# Reading a nanobody interface with a Mucilaginibacter transcription initiation protein

Target sequence: MKDFLLIYRADYSLLATMADDERTAMTQRYMDWVGNMAANNALVERGNRLAPTGRVVSKGDVVTNGPYTEVKEFIGGYSIIRVATYEDAVALMEGSPVFELDGKIEIREINYI

Starting nanobody: QVQLVESGGGLVQPGGSLRLSCAASGFTVEDYDMAWFRQAPGKEREGVSWLDSILDKITYVDSVKDRFTISRHNANNTVYLQMNMLKPEDTAIYYCAASNWPFGGFPISQYDYWGQGTQVTVSS

Modelled complex:
């Protein structure tokens, strides 16, 4: 069994086109999706929504690299899952509400130190 | 540790005003969906006002529109509810709540973090 980081990327500006009850239903589908992974012992960390701004640090400089505010803001989030293979991880992504916001899920194996 | 602590409740006459405070620690109020809920005696807890941090949008339940104002003060990590023209039907325990689900939340079931509540009583 291996741990995989799920990185959620979506165009959250699309939420502005939704009625409140549609957003409520989408959030419920997300809660159910994550809950199903937990019930099948595949969820290590539910994860959190990430703030819309951040910092990028490189040698000699500090650069603020928040969401691209000229065009759109992206809401990042993450989860950690435990499955045997990348193929198993990909299979768990089917039906994810993240895709409803023109979103993508990047899957990366965690190599623990 | 995530904590929310409400204050500012009390007894007030009809037509009066109160300002509720919700001091947050363990997270930044700017980055979370913040809401006020209330529970009147014998009733279910209901939403009052919502601060949608994803869309930077404020919503109120119809019964408090134009009387209540939610605001956020990021420097002290606090959310406020200014309540004006108070009515006996506003009598309730008021709760501050927070959520960080990816698409935001409105109903009570989508809020994970809660304060202990502060009592507001509107009576002559």
């Amino acid at each position: 069994m291996k741990d995989f980081l799920l990185i959620y990327r979506a165009d959250y500006s699309l939420l502005a086109t939704m009625a409140d009850d549609e957003r409520t239903a989408m959030t419920q589908r997300y809660m159910d999706w994550v809950g199903n992974m937990a019930a099948n012992n595949a969820l290590v960390e539910r994860g959190n929504r990430l703030a819309p701004t951040g910092r990028v640090v490189s040698k000699g400089d500090v650069v603020t690299n928040g969401p691209y505010t000229e065009v759109k803001e992206f809401i990042g989030g993450y989860s950690i899952i435990r499955v045997a293979t990348y193929e198993d991880a990909v299979a768990l992504m089917e039906g994810s509400p993240v895709f409803e916001l023109d979103g993508k899920i990047e899957i990366r194996e965690i190599n623990y130190i | 540790q995530v904590q929310l602590v409400e204050s500012g409740g009390g007894l007030v006459q009809p037509g009066g005003s109160l300002r509720l405070s919700c001091a947050a620690s363990g997270f930044t109020v700017e980055d979370y969906d913040m809401a006020w809920f209330r529970q009147a005696p014998g009733k279910e807890r209901e939403g009052v006002s919502w601060l949608d941090s994803i869309l930077d949008k404020i919503t109120y339940v119809d019964s408090v529109k134009d009387r209540f104002t939610i605001s956020r003060h990021n420097a002290n990590n606090t959310v406020y509810l200014q309540m004006n023209m108070l009515k006996p039907e506003d009598t309730a325990i008021y709760y501050c709540a927070a959520s960080n689900w990816p698409f935001g939340g409105f109903p009570i079931s989508q809020y994970d973090y809660w304060g202990q509540g502060t009592q507001v009583t509107v009576s002559s």

The site on this transcription initiation protein, whose sequence may represent just one domain, has two parts. A helical surface includes Leu15, Asp20, Arg23, Met26, Thr27, Tyr30 and Leu101, and a loop supplies Arg46, Asn48 and Arg49. Numbering runs sequentially along each chain, with no antibody scheme.

All structures and binding changes here come from computer prediction, not bench measurement. Each candidate is built on the best design so far, the baseline, and compared with it. Swaps are always in the binder.

## CDR3 and the helical surface

The first candidate swaps phenylalanine 103 to histidine and phenylalanine 106 to leucine. Phe103 sits in a hydrophobic patch formed by target Leu15, Met26, Tyr30, Pro97, Val98 and Leu101, while Phe106 lies against Asp20 and Arg23. With these swaps, the predicted interaction is far weaker than the baseline's. No reliable pose emerges, though polar histidine plausibly suits that patch poorly.

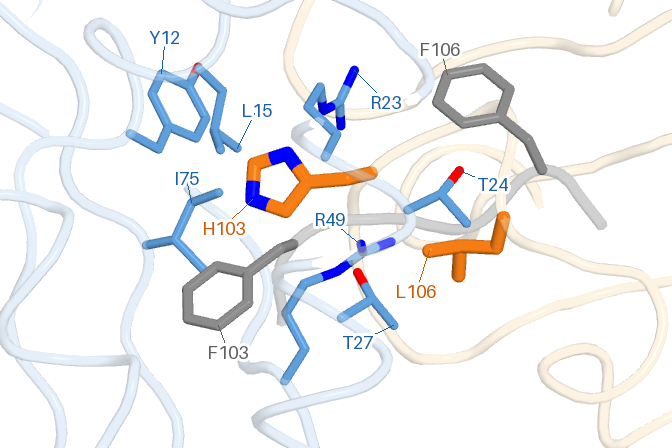
His103 and Leu106 overlaid on the baseline pose near target Leu15, Arg23 and Thr24, with old side chains gray, new ones orange and target residues blue. Each close-up shows one of several predicted models, with close polar atoms joined by dashes; some don't hold up in repeat predictions, and the text doesn't count them.

Next come aspartate 52 to isoleucine, in CDR2, and phenylalanine 103 to tyrosine. Asp52 forms a salt bridge with target Arg23, and Phe103 occupies the patch. One would expect this variant to bind more tightly, and it becomes the baseline. Ile52 makes no lasting contact, while Tyr103 keeps most of the patch and adds Thr27. The salt bridge seems dispensable, but neither swap can take sole credit.

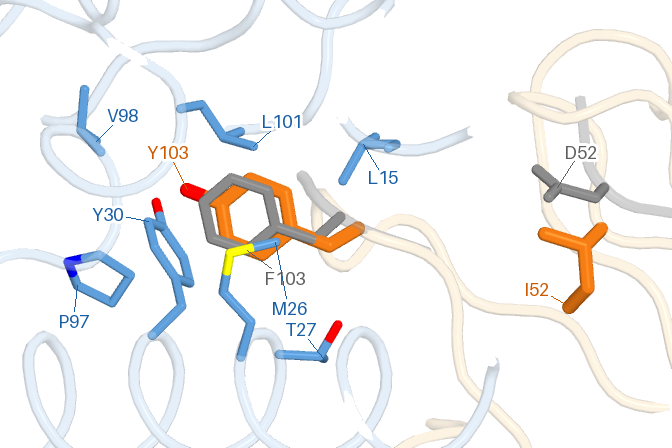
The Tyr103 and Ile52 swaps, with target Leu15, Met26, Thr27 and Tyr30.

Another candidate combines serine 53 to glutamate, serine 99 to lysine and glycine 104 to tyrosine. Ser53 hydrogen-bonds to target Arg49, Ser99 grazes it, and the Gly104 backbone bonds to Thr27. The model suggests that these swaps loosen binding greatly. It cannot place the binder convincingly, perhaps because tyrosine crowds the helix or lysine repels Arg49.

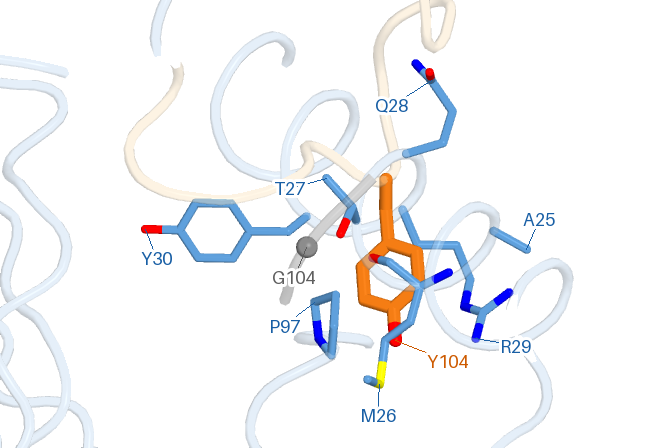
Tyr104 overlaid on the baseline pose beside target Met26, Thr27 and Tyr30.

Now take aspartate 31 to asparagine and tyrosine 103 to aspartate. Asp31, in CDR1, has a backbone hydrogen bond with target Arg49, and Tyr103 fills the hydrophobic patch. Carrying both, the binder forms a much weaker predicted interaction. Asn31 keeps its bond, but Asp103 loses Tyr30, Pro97 and Leu101. Putting a short, charged group among nonpolar residues is the likely cost.

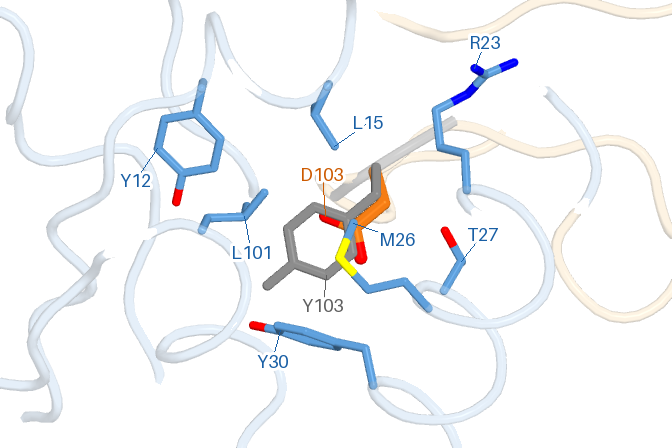
Asp103 among target Leu15, Met26, Thr27 and Tyr30.

## The CDR1 and CDR2 flank and nearby CDR3

Aspartate 33 to glutamate, serine 53 to phenylalanine and leucine 55 to methionine arrive together. Asp33 and Ser53 hold target Arg49 by a salt bridge and a hydrogen bond, and Leu55 rests on Leu15, Ala16 and Arg23. This variant is expected to bind more weakly. Glu33 preserves the bridge, but Phe53 trades its bond for contact with Pro52, and Met55 retains only Arg23. Either loss could matter.

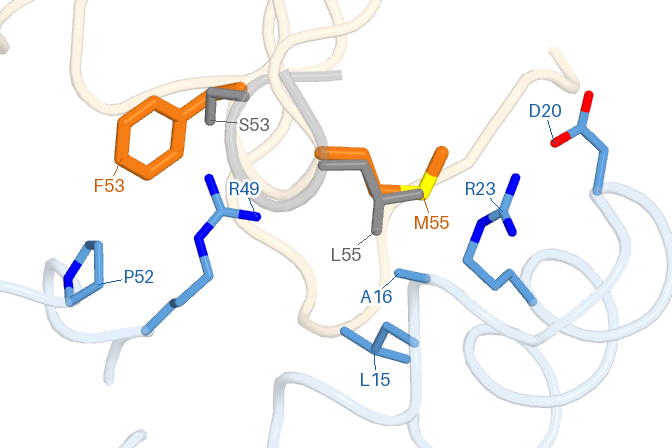
Met55 and Phe53 near target Leu15, Arg23, Arg49 and Pro52.

The next pair is lysine 57 to tryptophan and proline 102 to isoleucine. Lys57 pairs with target Asp20, though it also sits near the like charge of Arg23, and Pro102 leans on Tyr30. Modeling suggests that the pair loosens binding sharply. No dependable pose results. Tryptophan cannot form the salt bridge, and removing proline may relax the shape of CDR3.

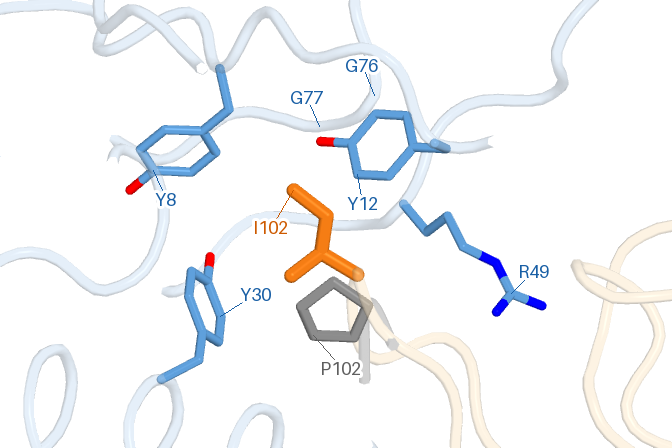
Ile102 with target Tyr12, Tyr30 and Arg49.

Aspartate 31 to asparagine returns, with proline 107 to leucine and tyrosine 111 to phenylalanine. Asp31 has its backbone bond to target Arg49, Pro107 touches Thr24, and Tyr111 has no persistent contact. The predicted interaction is stronger, so all three join the baseline. The swapped residues keep the same partners, while binder Gln110 gains a bond to Gln28 and Gly104 loses its bond to Thr27. A CDR3 adjustment may help, and Asp103 now looks the likelier culprit in the earlier Asn31 candidate.

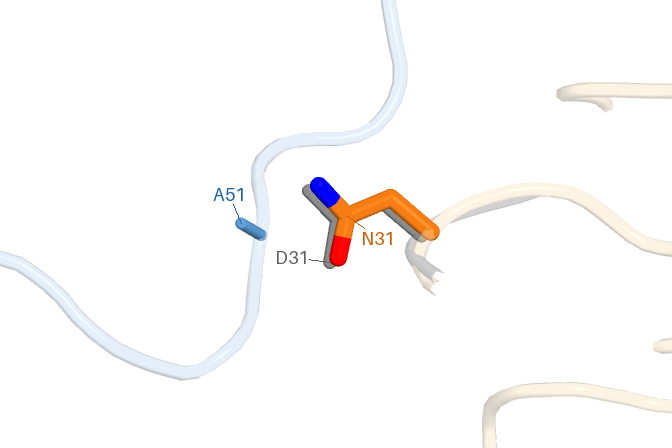
Asn31 beside target Ala51.

Then come asparagine 31 to tyrosine, isoleucine 54 to leucine and leucine 55 to isoleucine. Asn31 bonds to target Arg49, Ile54 touches Tyr12 and Leu15, and Leu55 covers Leu15, Ala16 and Arg23. One would expect about equally tight binding, and the baseline stays. Tyr31 adds Ala51 and Pro52, Leu54 drops Leu15, and Ile55 keeps the same neighbors. These changes may be minor or may cancel.

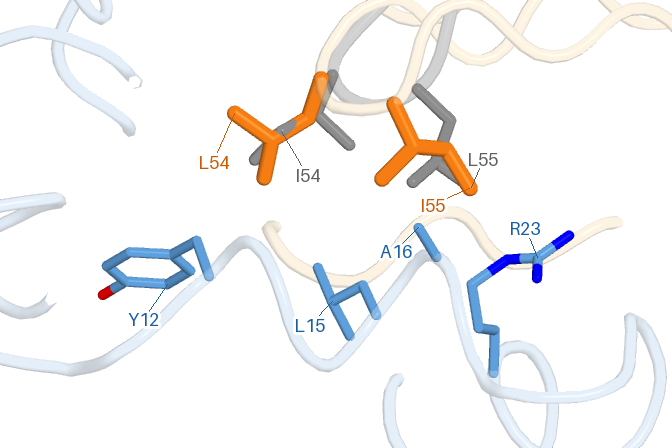
Ile55 and Leu54 with target Tyr12, Leu15, Ala16 and Arg23.

## Along the helix from Asp20 to Met31

This candidate swaps tyrosine 103 to phenylalanine and glutamine 110 to phenylalanine. Tyr103 sits in the patch, while Gln110 hydrogen-bonds to target Gln28 and the Thr24 backbone and lies against Thr27 and Met31. The modeled complex suggests looser binding. Phe103 keeps the same partners, whereas Phe110 stays on the helix without those bonds. Binder Phe106 also loses its backbone bond to Thr24, so lost polar contacts probably contribute.

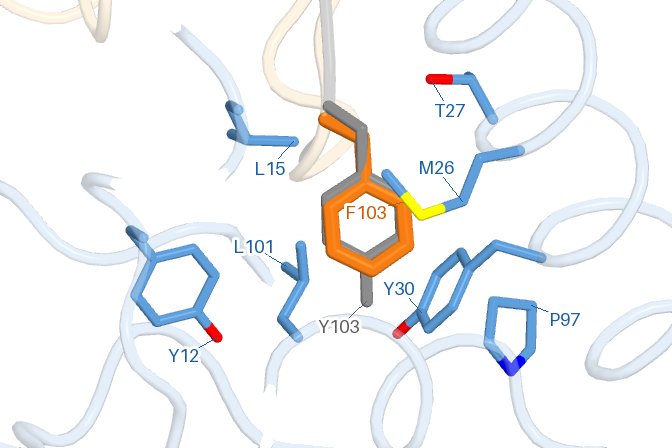
Phe103 among target Tyr12, Leu15, Met26, Tyr30 and Leu101.

Next are isoleucine 58 to threonine, phenylalanine 106 to leucine and isoleucine 108 to alanine. Only Phe106 consistently engages the target, touching Asp20 and bonding through its backbone to Thr24. With this trio the computed interaction is stronger, making it the new baseline. Leu106 keeps both contacts, and binder Thr59 gains a hydrogen bond to Asp20, possibly an indirect benefit. Leucine's acceptance here also casts suspicion on His103 in the first candidate.

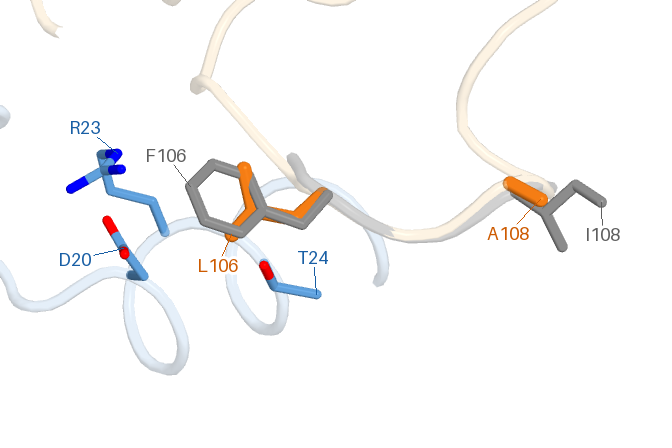
The Leu106 and Ala108 swaps, with target Asp20, Arg23 and Thr24.

Consider glycine 105 to glutamate with glutamine 110 to glutamate. The Gly105 backbone bonds to target Thr27, and Gln110 bonds to the Thr24 backbone. This variant is expected to bind far more weakly. Its placement is uncertain, but glutamate lacks both glycine's compactness and glutamine's side-chain hydrogen-bond donor.

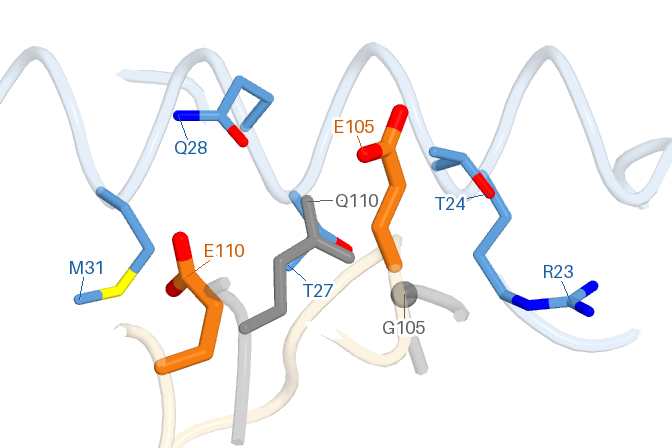
Glu110 and Glu105 near target Thr24, Thr27 and Met31.

## The hydrophobic patch and the Arg49 loop

Aspartate 33 to serine comes with leucine 55 to phenylalanine and glycine 104 to serine. Asp33 bridges to target Arg49, Leu55 covers Leu15, Ala16 and Arg23, and Gly104 skims Arg23 and Thr27. The model suggests that these swaps loosen binding. Phe55 keeps its partners, but binder Ile54 loses Tyr12 and Leu15. Ser33 hardly reaches Arg49, and a new hydrogen bond from Ser104 probably cannot replace that salt bridge.

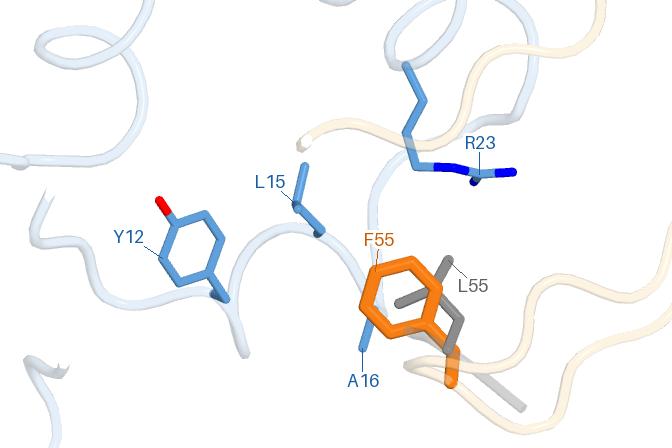
Phe55 beside target Tyr12, Leu15, Ala16 and Arg23.

Leucine 55 to tyrosine and tyrosine 103 to serine both alter residues touching target Leu15, with Tyr103 also spanning the patch. Carrying them, the binder has a weaker predicted interaction. Tyr55 bonds to the Tyr12 and Ser13 backbones but leaves Arg23, and Ser103 bonds to Thr27 but loses Leu15 and Leu101. The new hydrogen bonds apparently do not repay the lost packing.

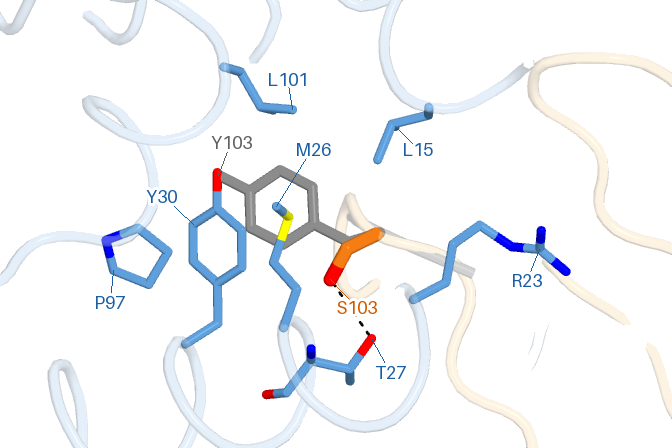
Ser103 with target Leu15, Met26, Thr27 and Tyr30.

Another pair is threonine 59 to tyrosine and tyrosine 103 to glycine. Thr59 bonds to target Asp20, and Tyr103 reaches across the patch to Leu101. One would expect weaker binding from this variant. Tyr59 bonds to Asp20 and Arg23, but Gly103 leaves the patch nearly empty, a likely penalty. Binder Ser53 and Lys57 also lose their links to Arg49 and Asp20.

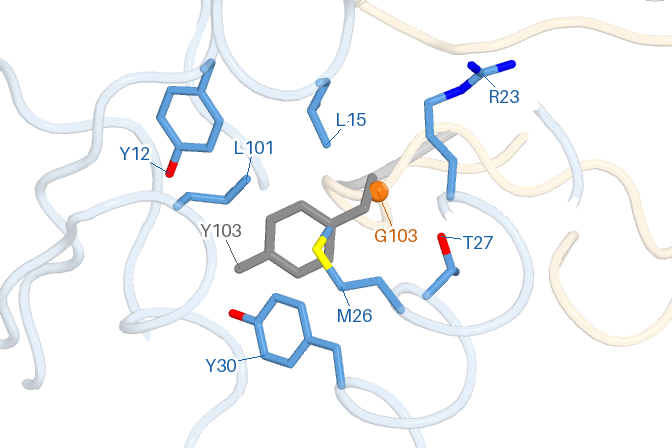
Gly103 near target Leu15, Met26, Tyr30 and Leu101.

Now come serine 99 to glutamine, tryptophan 101 to isoleucine and serine 109 to leucine. The serines only brush the target, whereas Trp101 presses against Tyr30, Met31 and Arg46 and bonds through its backbone to Arg49. Modeling suggests that this combination loosens binding drastically. There is no trustworthy pose, but isoleucine may be too small to span helix and loop as tryptophan does.

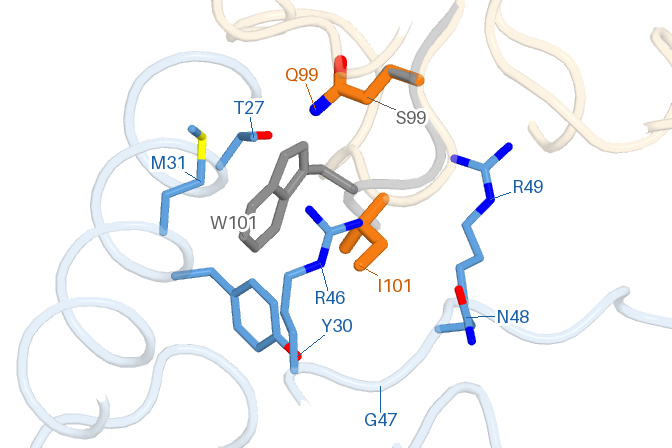
Ile101 and Gln99 overlaid on the baseline pose near target Tyr30, Met31, Arg46 and Arg49.

Asparagine 100 to serine is paired with tyrosine 103 to tryptophan. Asn100 hydrogen-bonds to target Arg46 and Asn48, beside Tyr103 in its patch. The predicted interaction is weaker than the baseline's. Trp103 reaches Pro97 and Val98 but leaves Thr27, Ser100 loses Asn48, and binder Trp101 loses its bond to Arg49. A poorer hold on the loop may outweigh the larger ring's reach.

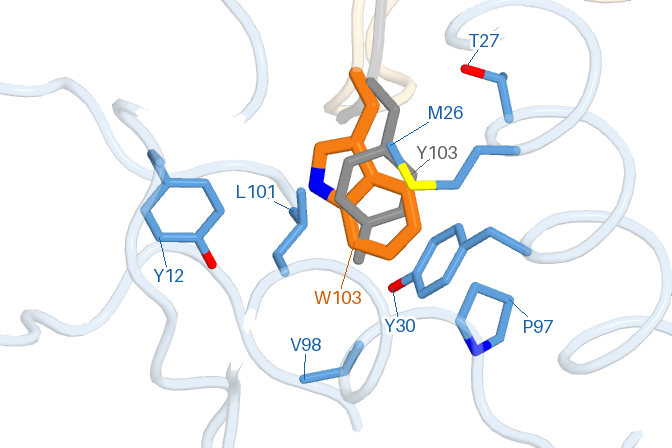
Trp103 among target Met26, Tyr30, Pro97, Val98 and Leu101.

## The whole interface

The best design carries Asn31, Ile52, Thr58, Tyr103, Leu106, Leu107, Ala108 and Phe111. It is predicted to bind far better than the starting nanobody, with a confidently modeled interface.

Final sequence: QVQLVESGGGLVQPGGSLRLSCAASGFTVENYDMAWFRQAPGKEREGVSWLISILDKTTYVDSVKDRFTISRHNANNTVYLQMNMLKPEDTAIYYCAASNWPYGGLLASQFDYWGQGTQVTVSS

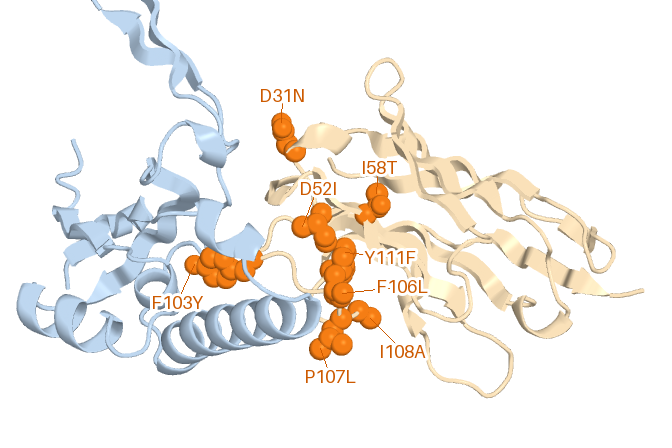
The final complex, with the target pale blue, the binder pale orange and side chains that differ from the start shown as orange spheres.

Every candidate combines swaps, so single-position advice is inference. The predictions favor a CDR3 core of Trp101, Pro102 and a medium-sized aromatic at 103, with tyrosine the best supported. They favor small residues at 99, 104 and 105, and Gln110 to hydrogen-bond to the helix. The target's loop appears to want acidic partners at binder 33 and 112, plus hydrogen bonds from Ser53 and Asn100. Branched aliphatic residues at 54 and 55 suit the surface around target Leu15, while Lys57 and Thr59 suit Asp20.

The predictions argue against charged or tiny residues at 103, bulk in the CDR3 glycine turn, and giving up side-chain bonds to target Arg49.